Researcher: A tryptophan sits on a strand in the middle of this site, with charged residues close by. The target is CutA1, a divalent ion tolerance protein from Pterygota: MEYEPGTHSVAYVTAPNDETAKKIARGLVENKLAACVNIIPQITSIYEWKDKIEEDSEVLMMIKTRTSIIEELTKYVRENHPYEVCEVITLPIQSGNPPYLKWLGEAVKEKN

The starting binder is an antibody Fv: VH: EVKLQESGGGLVQPGGSLKLSCATSGFGGQKVEDYWVRQTPEKRLEWVAYINSNGRETYYPDTVKGRFTISRDNAKNTLYLQMSRLKSEDTAMYYCAREIILTYKVYWGQGTTVTVSS VL: DIVLTQSPSSLSASLGDTITITCHASQNVNIFVSWYQQKPGNIPKLLIYKASNLQTGVPSRFSGSGSGTGFTLTISSLQPEDIATYYCQQDYGNTMTFGGGTKLEIK

Co-folded model of the target and the binder:
């Protein structure tokens, strides 16, 4: 009810394996850059590289955070990700369960 | 710092076999694709093997298809080229080359010489 | 296989000249052509990727152009250190092939 759409966001980050995903996820939560990270195992990433279709087995991280902190979250992921060009994309959260959205905001630090 | 270093070259008789190794370091779990490229005494550059990012696709030119096999052991950070039924025209300097996916950054080793003569 | 025909095979030019080297592909390779420089005793060094993109650390006097089947490397204001053999290379799809090389000499 008090939540304004877009105040929080979901970030998606791919990782090569579960160990890497857990390491980044713990760091994000410990540094209060994310409230929660869901780790989705066994994804298949299909993409074009030099007019060829490549197919990789990966892990997907679903990160719940404040929209205001996305720039700092992205920086943290880039600095701790094994890929030189890593994927970090975000979607705004339009609505959700009010006590969860309140907790999410309390768990994440505010922009300096 | 990234590094590639080939080894295993030498003198071999026609019909013989040889396995080249390429030790890699500094790539840190990057998505990569790998090549073997040779340079003939006439200075012509020819690729001889390709392996893609997940290691499931390999390709070879017709000149070596069926005789050469590329493989990669990620646990040992090593790329291999198994060569069999060698011919005099296989005499060359053999390089491993690695490209980091999405970056177009290509790294070459220093090469190892293979000489096929009787 | 995709054949790259590179011309000229050798070239002699003066310091300060602008020269061009051409590369023709036997079929469409989109923009996936690279140019390499190889000095005697050294490994090949990447100069240009994706037909026209200058690799980090390469002087701006090097440039590339082209798409489809026709590609050009241009070197302006030739310097003594530009003495080398130059190769075009395609990696379209599942193949990689090289041109025959152009040996550049400074007279």
């Amino acid at each position: 009810m008090e939540y304004e759409p877009g105040t929080h966001s979901v970030a998606y980050v791919t990782a090569p394996n579960d160990e890497t995903a857990k390491k980044i996820a713990r760091g994000l939560v410990e540094n209060k850059l994310a409230a929660c990270v869901n780790i989705i195992p066994q994804i298949t990433s299909i993409y074009e590289w030099k007019d060829k279709i490549e197919e990789d087995s990966e892990v997907l991280m679903m990160i719940k955070t404040r929209t205001s902190i996305i720039e700092e979250l992205t920086k943290y992921v880039r600095e701790n990700h094994p890929y030189e060009v890593c994927e970090v994309i975000t979607l705004p959260i339009q609505s959700g369960n009010p006590p969860y959205l309140k907790w999410l905001g309390e768990a994440v630090k505010e922009k300096n | 710092e990234v590094k590639l270093q080939e080894s295993g070259g030498g003198l071999v008789q026609p019909g013989g076999s040889l396995k080249l190794s390429c030790a890699t370091s500094g790539f840190g779990g990057q998505k990569v694709e790998d090549y073997w490229v040779r340079q003939t005494p006439e200075k012509r550059l020819e690729w001889v093997a390709y392996i893609n990012s997940n290691g499931r696709e390999t390709y070879y030119p017709d000149t070596v298809k069926g005789r050469f096999t590329i493989s990669r052991d990620n646990a040992k950070n090593t790329l291999y080229l198994q060569m069999s039924r060698l011919k005099s025209e296989d005499t060359a300097m053999y390089y491993c080359a690695r490209e980091i996916i999405l970056t177009y950054k290509v790294y070459w080793g220093q090469g190892t010489t293979v000489t096929v003569s009787s | 296989d995709i054949v790259l025909t590179q011309s000229p095979s050798s070239l002699s030019a003066s310091l300060g000249d602008t020269i061009t080297i051409t590369c023709h592909a036997s079929q469409n390779v989109n923009i996936f052509v690279s140019w390499y420089q190889q000095k005697p005793g050294n490994i090949p060094k990447l100069l240009i990727y994706k037909a026209s993109n200058l690799q980090t650390g390469v002087p701006s006097r090097f440039s590339g152009s082209g798409s489809g089947t026709g590609f050009t490397l241009t070197i302006s204001s030739l310097q003594p250190e530009d003495i080398a053999t130059y190769y075009c290379q395609q990696d379209y799809g599942n193949t990689m092939t090289f041109g025959g090389g152009t040996k550049l000499e400074i007279k």

How do they meet?

Modeller: Every structure here is computed, and every effect comes from comparing predicted interfaces, not from measurement. Numbering runs sequentially along each chain, not by an antibody scheme. H: and L: mark the heavy and light chains, and target residues have no prefix.

CDR-H3 gathers around that tryptophan, Trp49, and reaches Tyr47, Glu84 and Val85. CDR-H1 and CDR-H2 meet the acidic stretch from Glu54 to Glu58, and the light chain covers the loop bearing Lys50 and Asp51. Each design is compared with the parent, the best design so far.

Researcher: L:Asn94, in CDR-L3, only grazes Lys52. What does L:N94T do?

Modeller: It is predicted to be tolerated, with no real change. Threonine grazes Lys52 too, although L:Asn30 loses its hydrogen bond to Asp51. So marginal a contact probably contributes little either way.

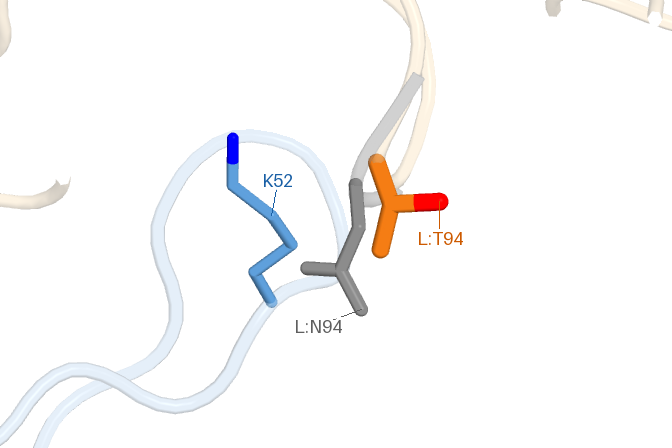
L:N94T beside Lys52, with the old side chain in gray, the new one in orange and target residues in blue. In every panel, a dashed line is a polar contact in that particular model; only those that persist from model to model count as bonds in the text.

Researcher: H:Ile101, in CDR-H3, rests against Tyr47 and Trp49. What about H:I101V?

Modeller: That design is predicted to bind worse. Valine still reaches both rings, but H:Leu102 loses Val85 and H:Ser53 loses its hydrogen bond to Glu54. One carbon fewer may fill this aromatic surface less well and shift the surrounding fit.

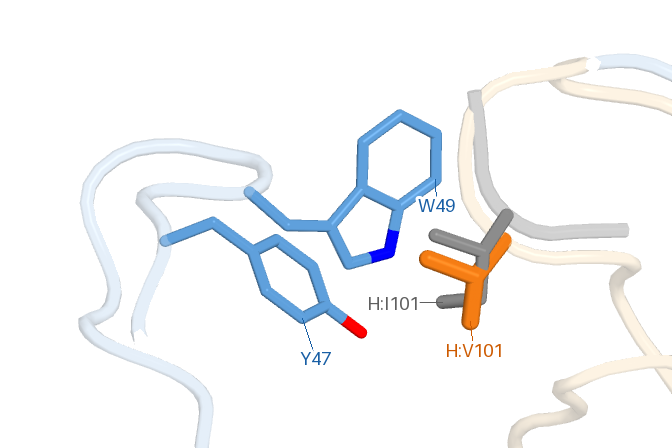
H:I101V with Tyr47 and Trp49.

Researcher: H:Tyr50, in CDR-H2, hydrogen-bonds to Lys52. How does H:Y50F fare?

Modeller: Predicted binding stays about level. Without the hydroxyl, the bond disappears and the ring only brushes Lys52. That bond seems dispensable, perhaps because water can satisfy a lysine equally well.

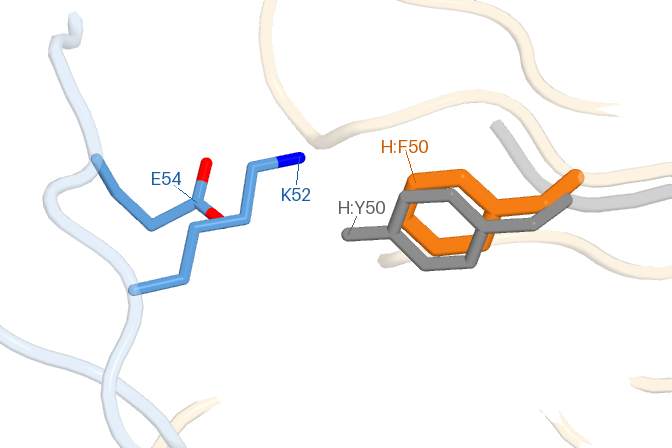
H:Y50F near Lys52 and Glu54.

Researcher: L:Asp91, in CDR-L3, lies against Lys50 and forms a salt bridge with it. What happens with L:D91Y?

Modeller: The model finds neither gain nor loss. Tyrosine keeps the contact without the charge pair, and the bond from L:Asn30 to Asp51 goes. However, Lys50 gains a salt bridge with H:Glu33 and a hydrogen bond with H:Tyr35, which may compensate.

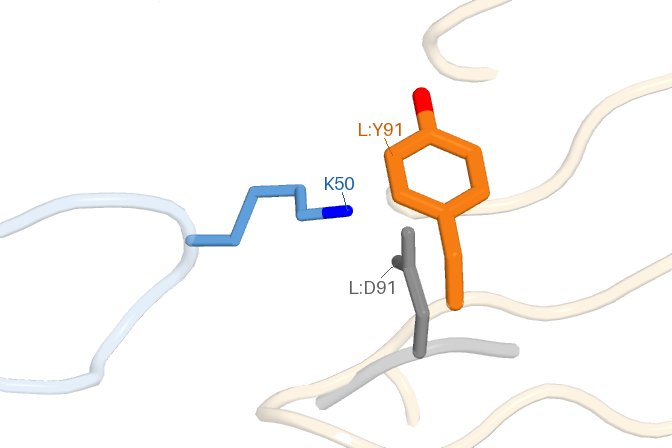
L:D91Y with Lys50.

Researcher: H:Glu33, in CDR-H1, hydrogen-bonds to Trp49 and pairs with Lys52, while sitting near the like-charged Glu54. And H:E33Y?

Modeller: It is computed to be unfavorable. Tyrosine leans on Trp49 and Glu54 and hydrogen-bonds to the latter, while H:Gln30 gains a bond to the Pro82 backbone. Still, the hydrogen bond to Trp49 and the salt bridge are gone. A carboxylate serving the indole and a nearby lysine apparently outweighs relief from repulsion.

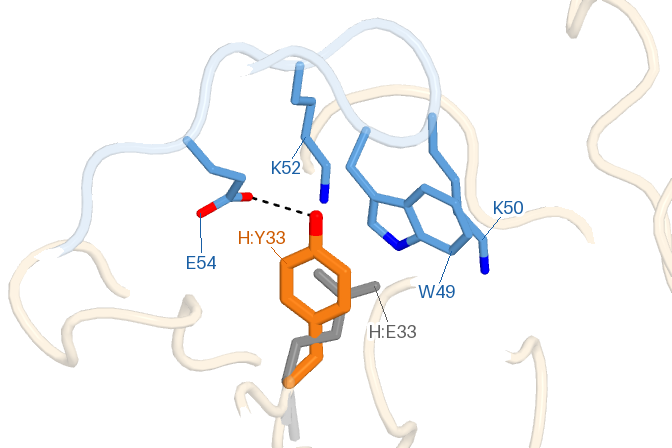
H:E33Y among Trp49, Lys50, Lys52 and Glu54.

Researcher: L:Tyr92, in CDR-L3, sits against Asp51. What comes of L:Y92L?

Modeller: It is about as likely to bind as the parent, by the model. Leucine covers Asp51 too, so the ring appears unnecessary. Nearby, H:Glu33 switches from Lys52 to Lys50, and Lys52 trades its bond with H:Tyr50 for a salt bridge with H:Glu57.

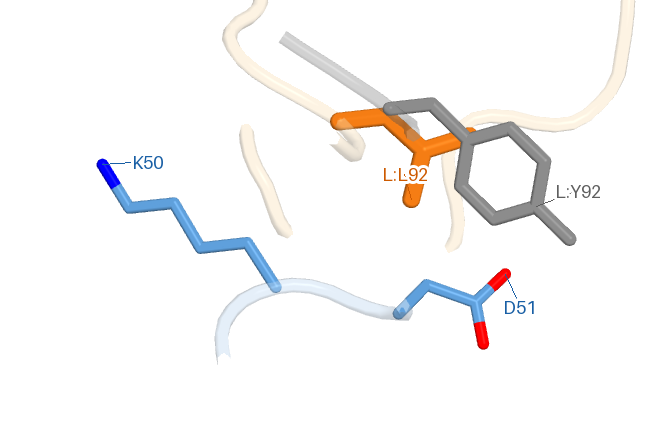
L:Y92L beside Lys50 and Asp51.

Researcher: L:D91R reverses the charge of the aspartate paired with Lys50. What is the effect?

Modeller: Even this is predicted to be tolerated, with little change. Arginine brings positive charge near Lys50 but bonds to it through the binder's backbone. H:Glu33 and H:Tyr35 again engage Lys50, while Lys52 leaves H:Glu33 and H:Tyr50 for H:Glu57. As with tyrosine here, the lysines' ability to change partners may cushion the mutation.

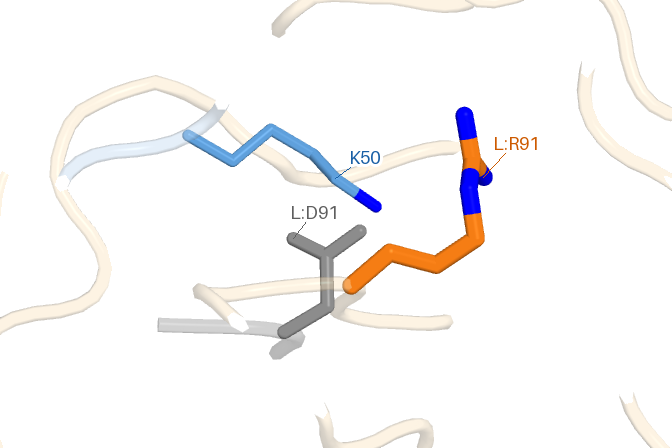
L:D91R with Lys50.

Researcher: H:Gly29, in CDR-H1, makes only glancing contact with Pro82 and Tyr83. What does H:G29D do?

Modeller: This one is predicted to bind better and becomes the parent. Aspartate nestles against Pro16 and Pro82 and hydrogen-bonds to Asn17, though H:Glu33 loses its bridge to Lys52. The likely benefit is that a side chain now reaches a target loop that glycine could not.

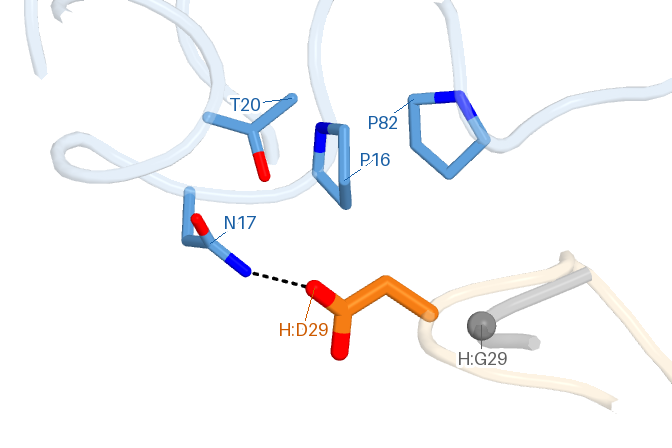
H:G29D with Pro16, Asn17, Thr20 and Pro82.

Researcher: In this parent, L:Asn94 still just skims Lys52. How does L:N94T behave here?

Modeller: Again the prediction hardly moves. Threonine now has no lasting contact with the target, which fits a peripheral position. The asparagine stays.

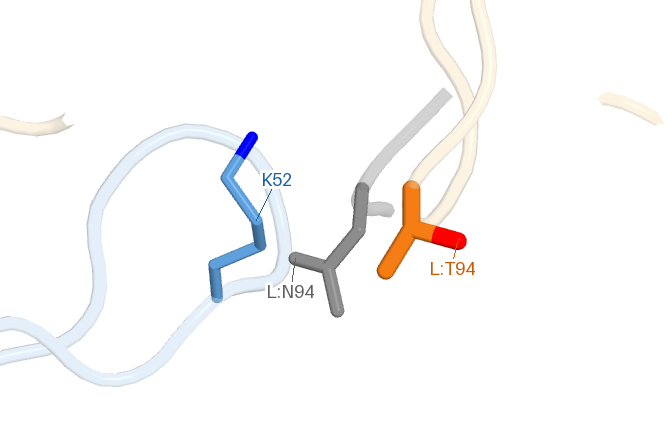
L:N94T near Lys52.

Researcher: H:Thr103, in CDR-H3, presses against Glu84. What about H:T103A?

Modeller: That is a predicted gain, and it is carried forward. Alanine keeps the contact, H:Gln30 and H:Ile100 now also lie against Glu84, and H:Glu33 settles against Trp49. Removing the branched side chain may let the neighboring residues sit closer.

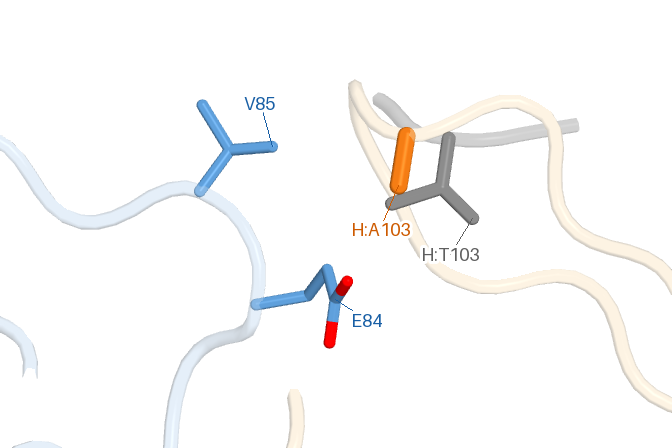
H:T103A beside Glu84 and Val85.

Researcher: H:Ser53, in CDR-H2, hydrogen-bonds to Asp56. What follows from H:S53D?

Modeller: The mutation is predicted to be damaging. A carboxylate now faces Asp56 in place of a hydrogen-bond donor. H:Asn52 loses its bond to Glu54, and H:Glu33 loses its packing with Trp49 and the bridge it makes to Lys50 in this parent. L:Asn30 gains a bond to Asp51, but repulsion from the acidic strand probably dominates.

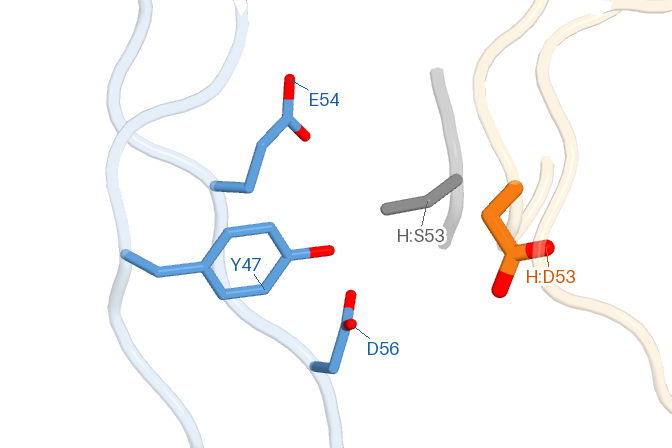
H:S53D with Tyr47, Glu54 and Asp56.

Researcher: H:Gln30, in CDR-H1, lies along Tyr83 and Glu84 and hydrogen-bonds to the backbone of Pro82 and Glu84. How does H:Q30R compare?

Modeller: It is less likely to bind, by the model. Arginine forms a salt bridge with Glu84 but gives up the backbone bonds and the packing. Glutamine's amide seems to fit this loop in a way that a charge pair cannot replace.

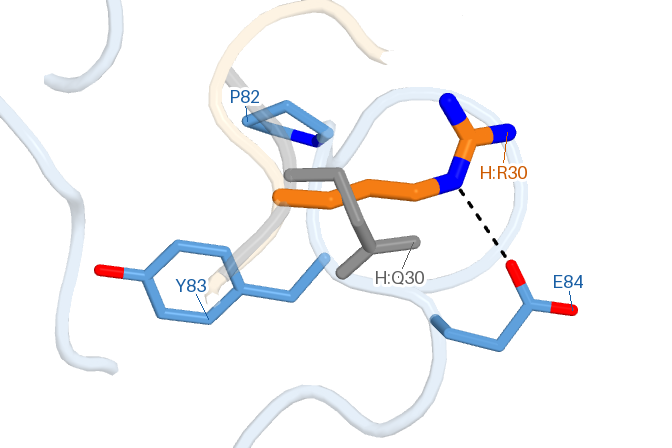
H:Q30R with Pro82, Tyr83 and Glu84.

Researcher: L:Y92R, L:G93N and L:M96L come together in CDR-L3. L:Tyr92 rests on Asp51, L:Gly93 brushes Lys50, Asp51 and Lys52, and L:Met96 has no persistent target contact. What is the result?

Modeller: The combination is computed to be favorable and becomes the parent. L:Arg92 keeps the contact with Asp51 and adds a salt bridge. L:Asn93 lies against Lys52 and makes a backbone-to-backbone hydrogen bond with Lys50, while L:Leu96 stays clear of the target. L:Asn30 bonds to Asp51, and H:Gln30 loses its packing with Glu84. A closer polar match to this loop is a plausible reason, but no single mutation can be credited.

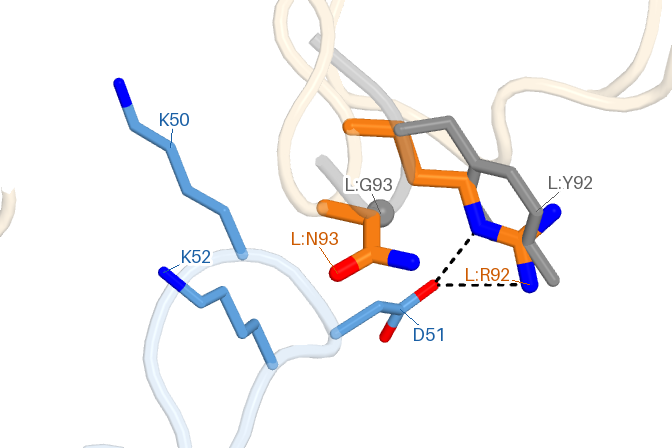
L:Y92R and L:G93N with Lys50, Asp51 and Lys52.

Researcher: H:Ile101 still lies against Tyr47 and Trp49. What does H:I101S do?

Modeller: The model gives a predicted loss. Serine leaves Tyr47 and scarcely reaches Trp49, and H:Glu33 and H:Glu99 also lose their packing with Trp49. Together with valine, this suggests that the position needs enough hydrophobic bulk to seat the binder on the rings.

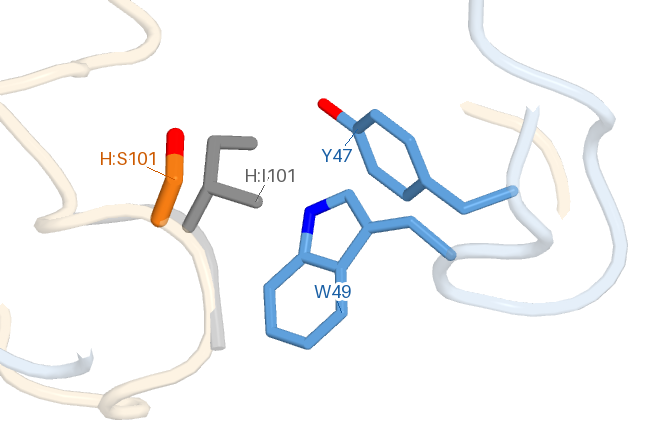
H:I101S with Tyr47 and Trp49.

Researcher: H:Lys31, in CDR-H1, contacts Asp56 and Tyr83 and forms salt bridges with Asp56 and Glu58. And H:K31R?

Modeller: It is predicted to bind about as well, and the parent stands. Arginine keeps Tyr83 and the bridge to Asp56 but loses Glu58. Either positive side chain seems adequate.

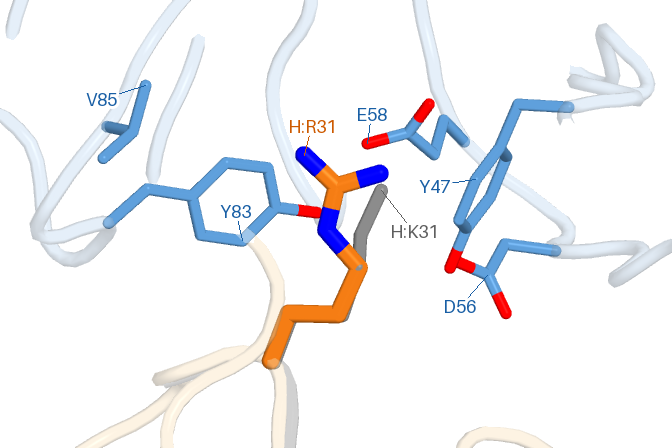
H:K31R with Tyr47, Asp56, Glu58, Tyr83 and Val85.

Researcher: Which design is best overall?

Modeller: The one carrying H:G29D, H:T103A, L:Y92R, L:G93N and L:M96L. It is predicted to bind far better than the start, with a confidently modelled interface. Its sequence is: VH: EVKLQESGGGLVQPGGSLKLSCATSGFGDQKVEDYWVRQTPEKRLEWVAYINSNGRETYYPDTVKGRFTISRDNAKNTLYLQMSRLKSEDTAMYYCAREIILAYKVYWGQGTTVTVSS VL: DIVLTQSPSSLSASLGDTITITCHASQNVNIFVSWYQQKPGNIPKLLIYKASNLQTGVPSRFSGSGSGTGFTLTISSLQPEDIATYYCQQDRNNTLTFGGGTKLEIK

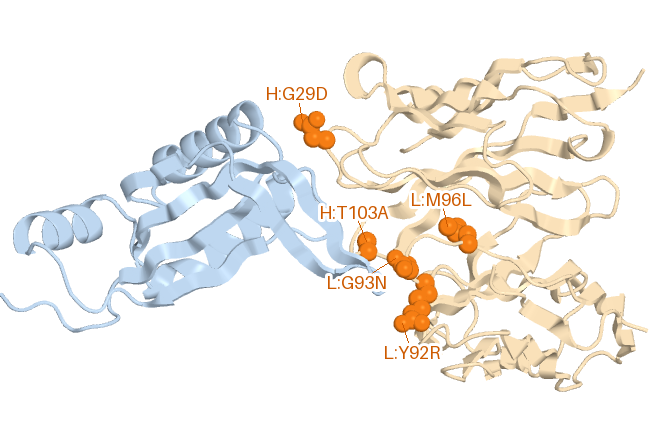
The final complex, with the target in pale blue, the binder in pale orange and side chains that differ from the start as orange spheres.

Researcher: What does this target want from a binder?

Modeller: The predictions favor a hydrophobic center with well-matched polar groups around it. Tyr47 and Trp49 suit the bulk of H:Ile101, with H:Glu33 bonding to the indole and pairing with a lysine. H:Glu99, H:Leu102 and H:Tyr104 also surround Trp49, though their roles are untested.

The loop from Pro82 to Glu84 favors the amide of H:Gln30 and the small H:Ala103, while H:Asp29 extends the interface to Pro16 and Asn17. The acidic strand suits a neutral donor such as H:Ser53 and accepts lysine or arginine at H:31. The loop around Asp51 favors L:Arg92, L:Asn93 and L:Leu96 as a set, whereas H:50, L:91 and L:94 tolerate the changes tried.

The predictions argue against shrinking H:Ile101, replacing H:Glu33 with tyrosine, placing an acid opposite Asp56, or trading the backbone bonds of H:Gln30 for a salt bridge.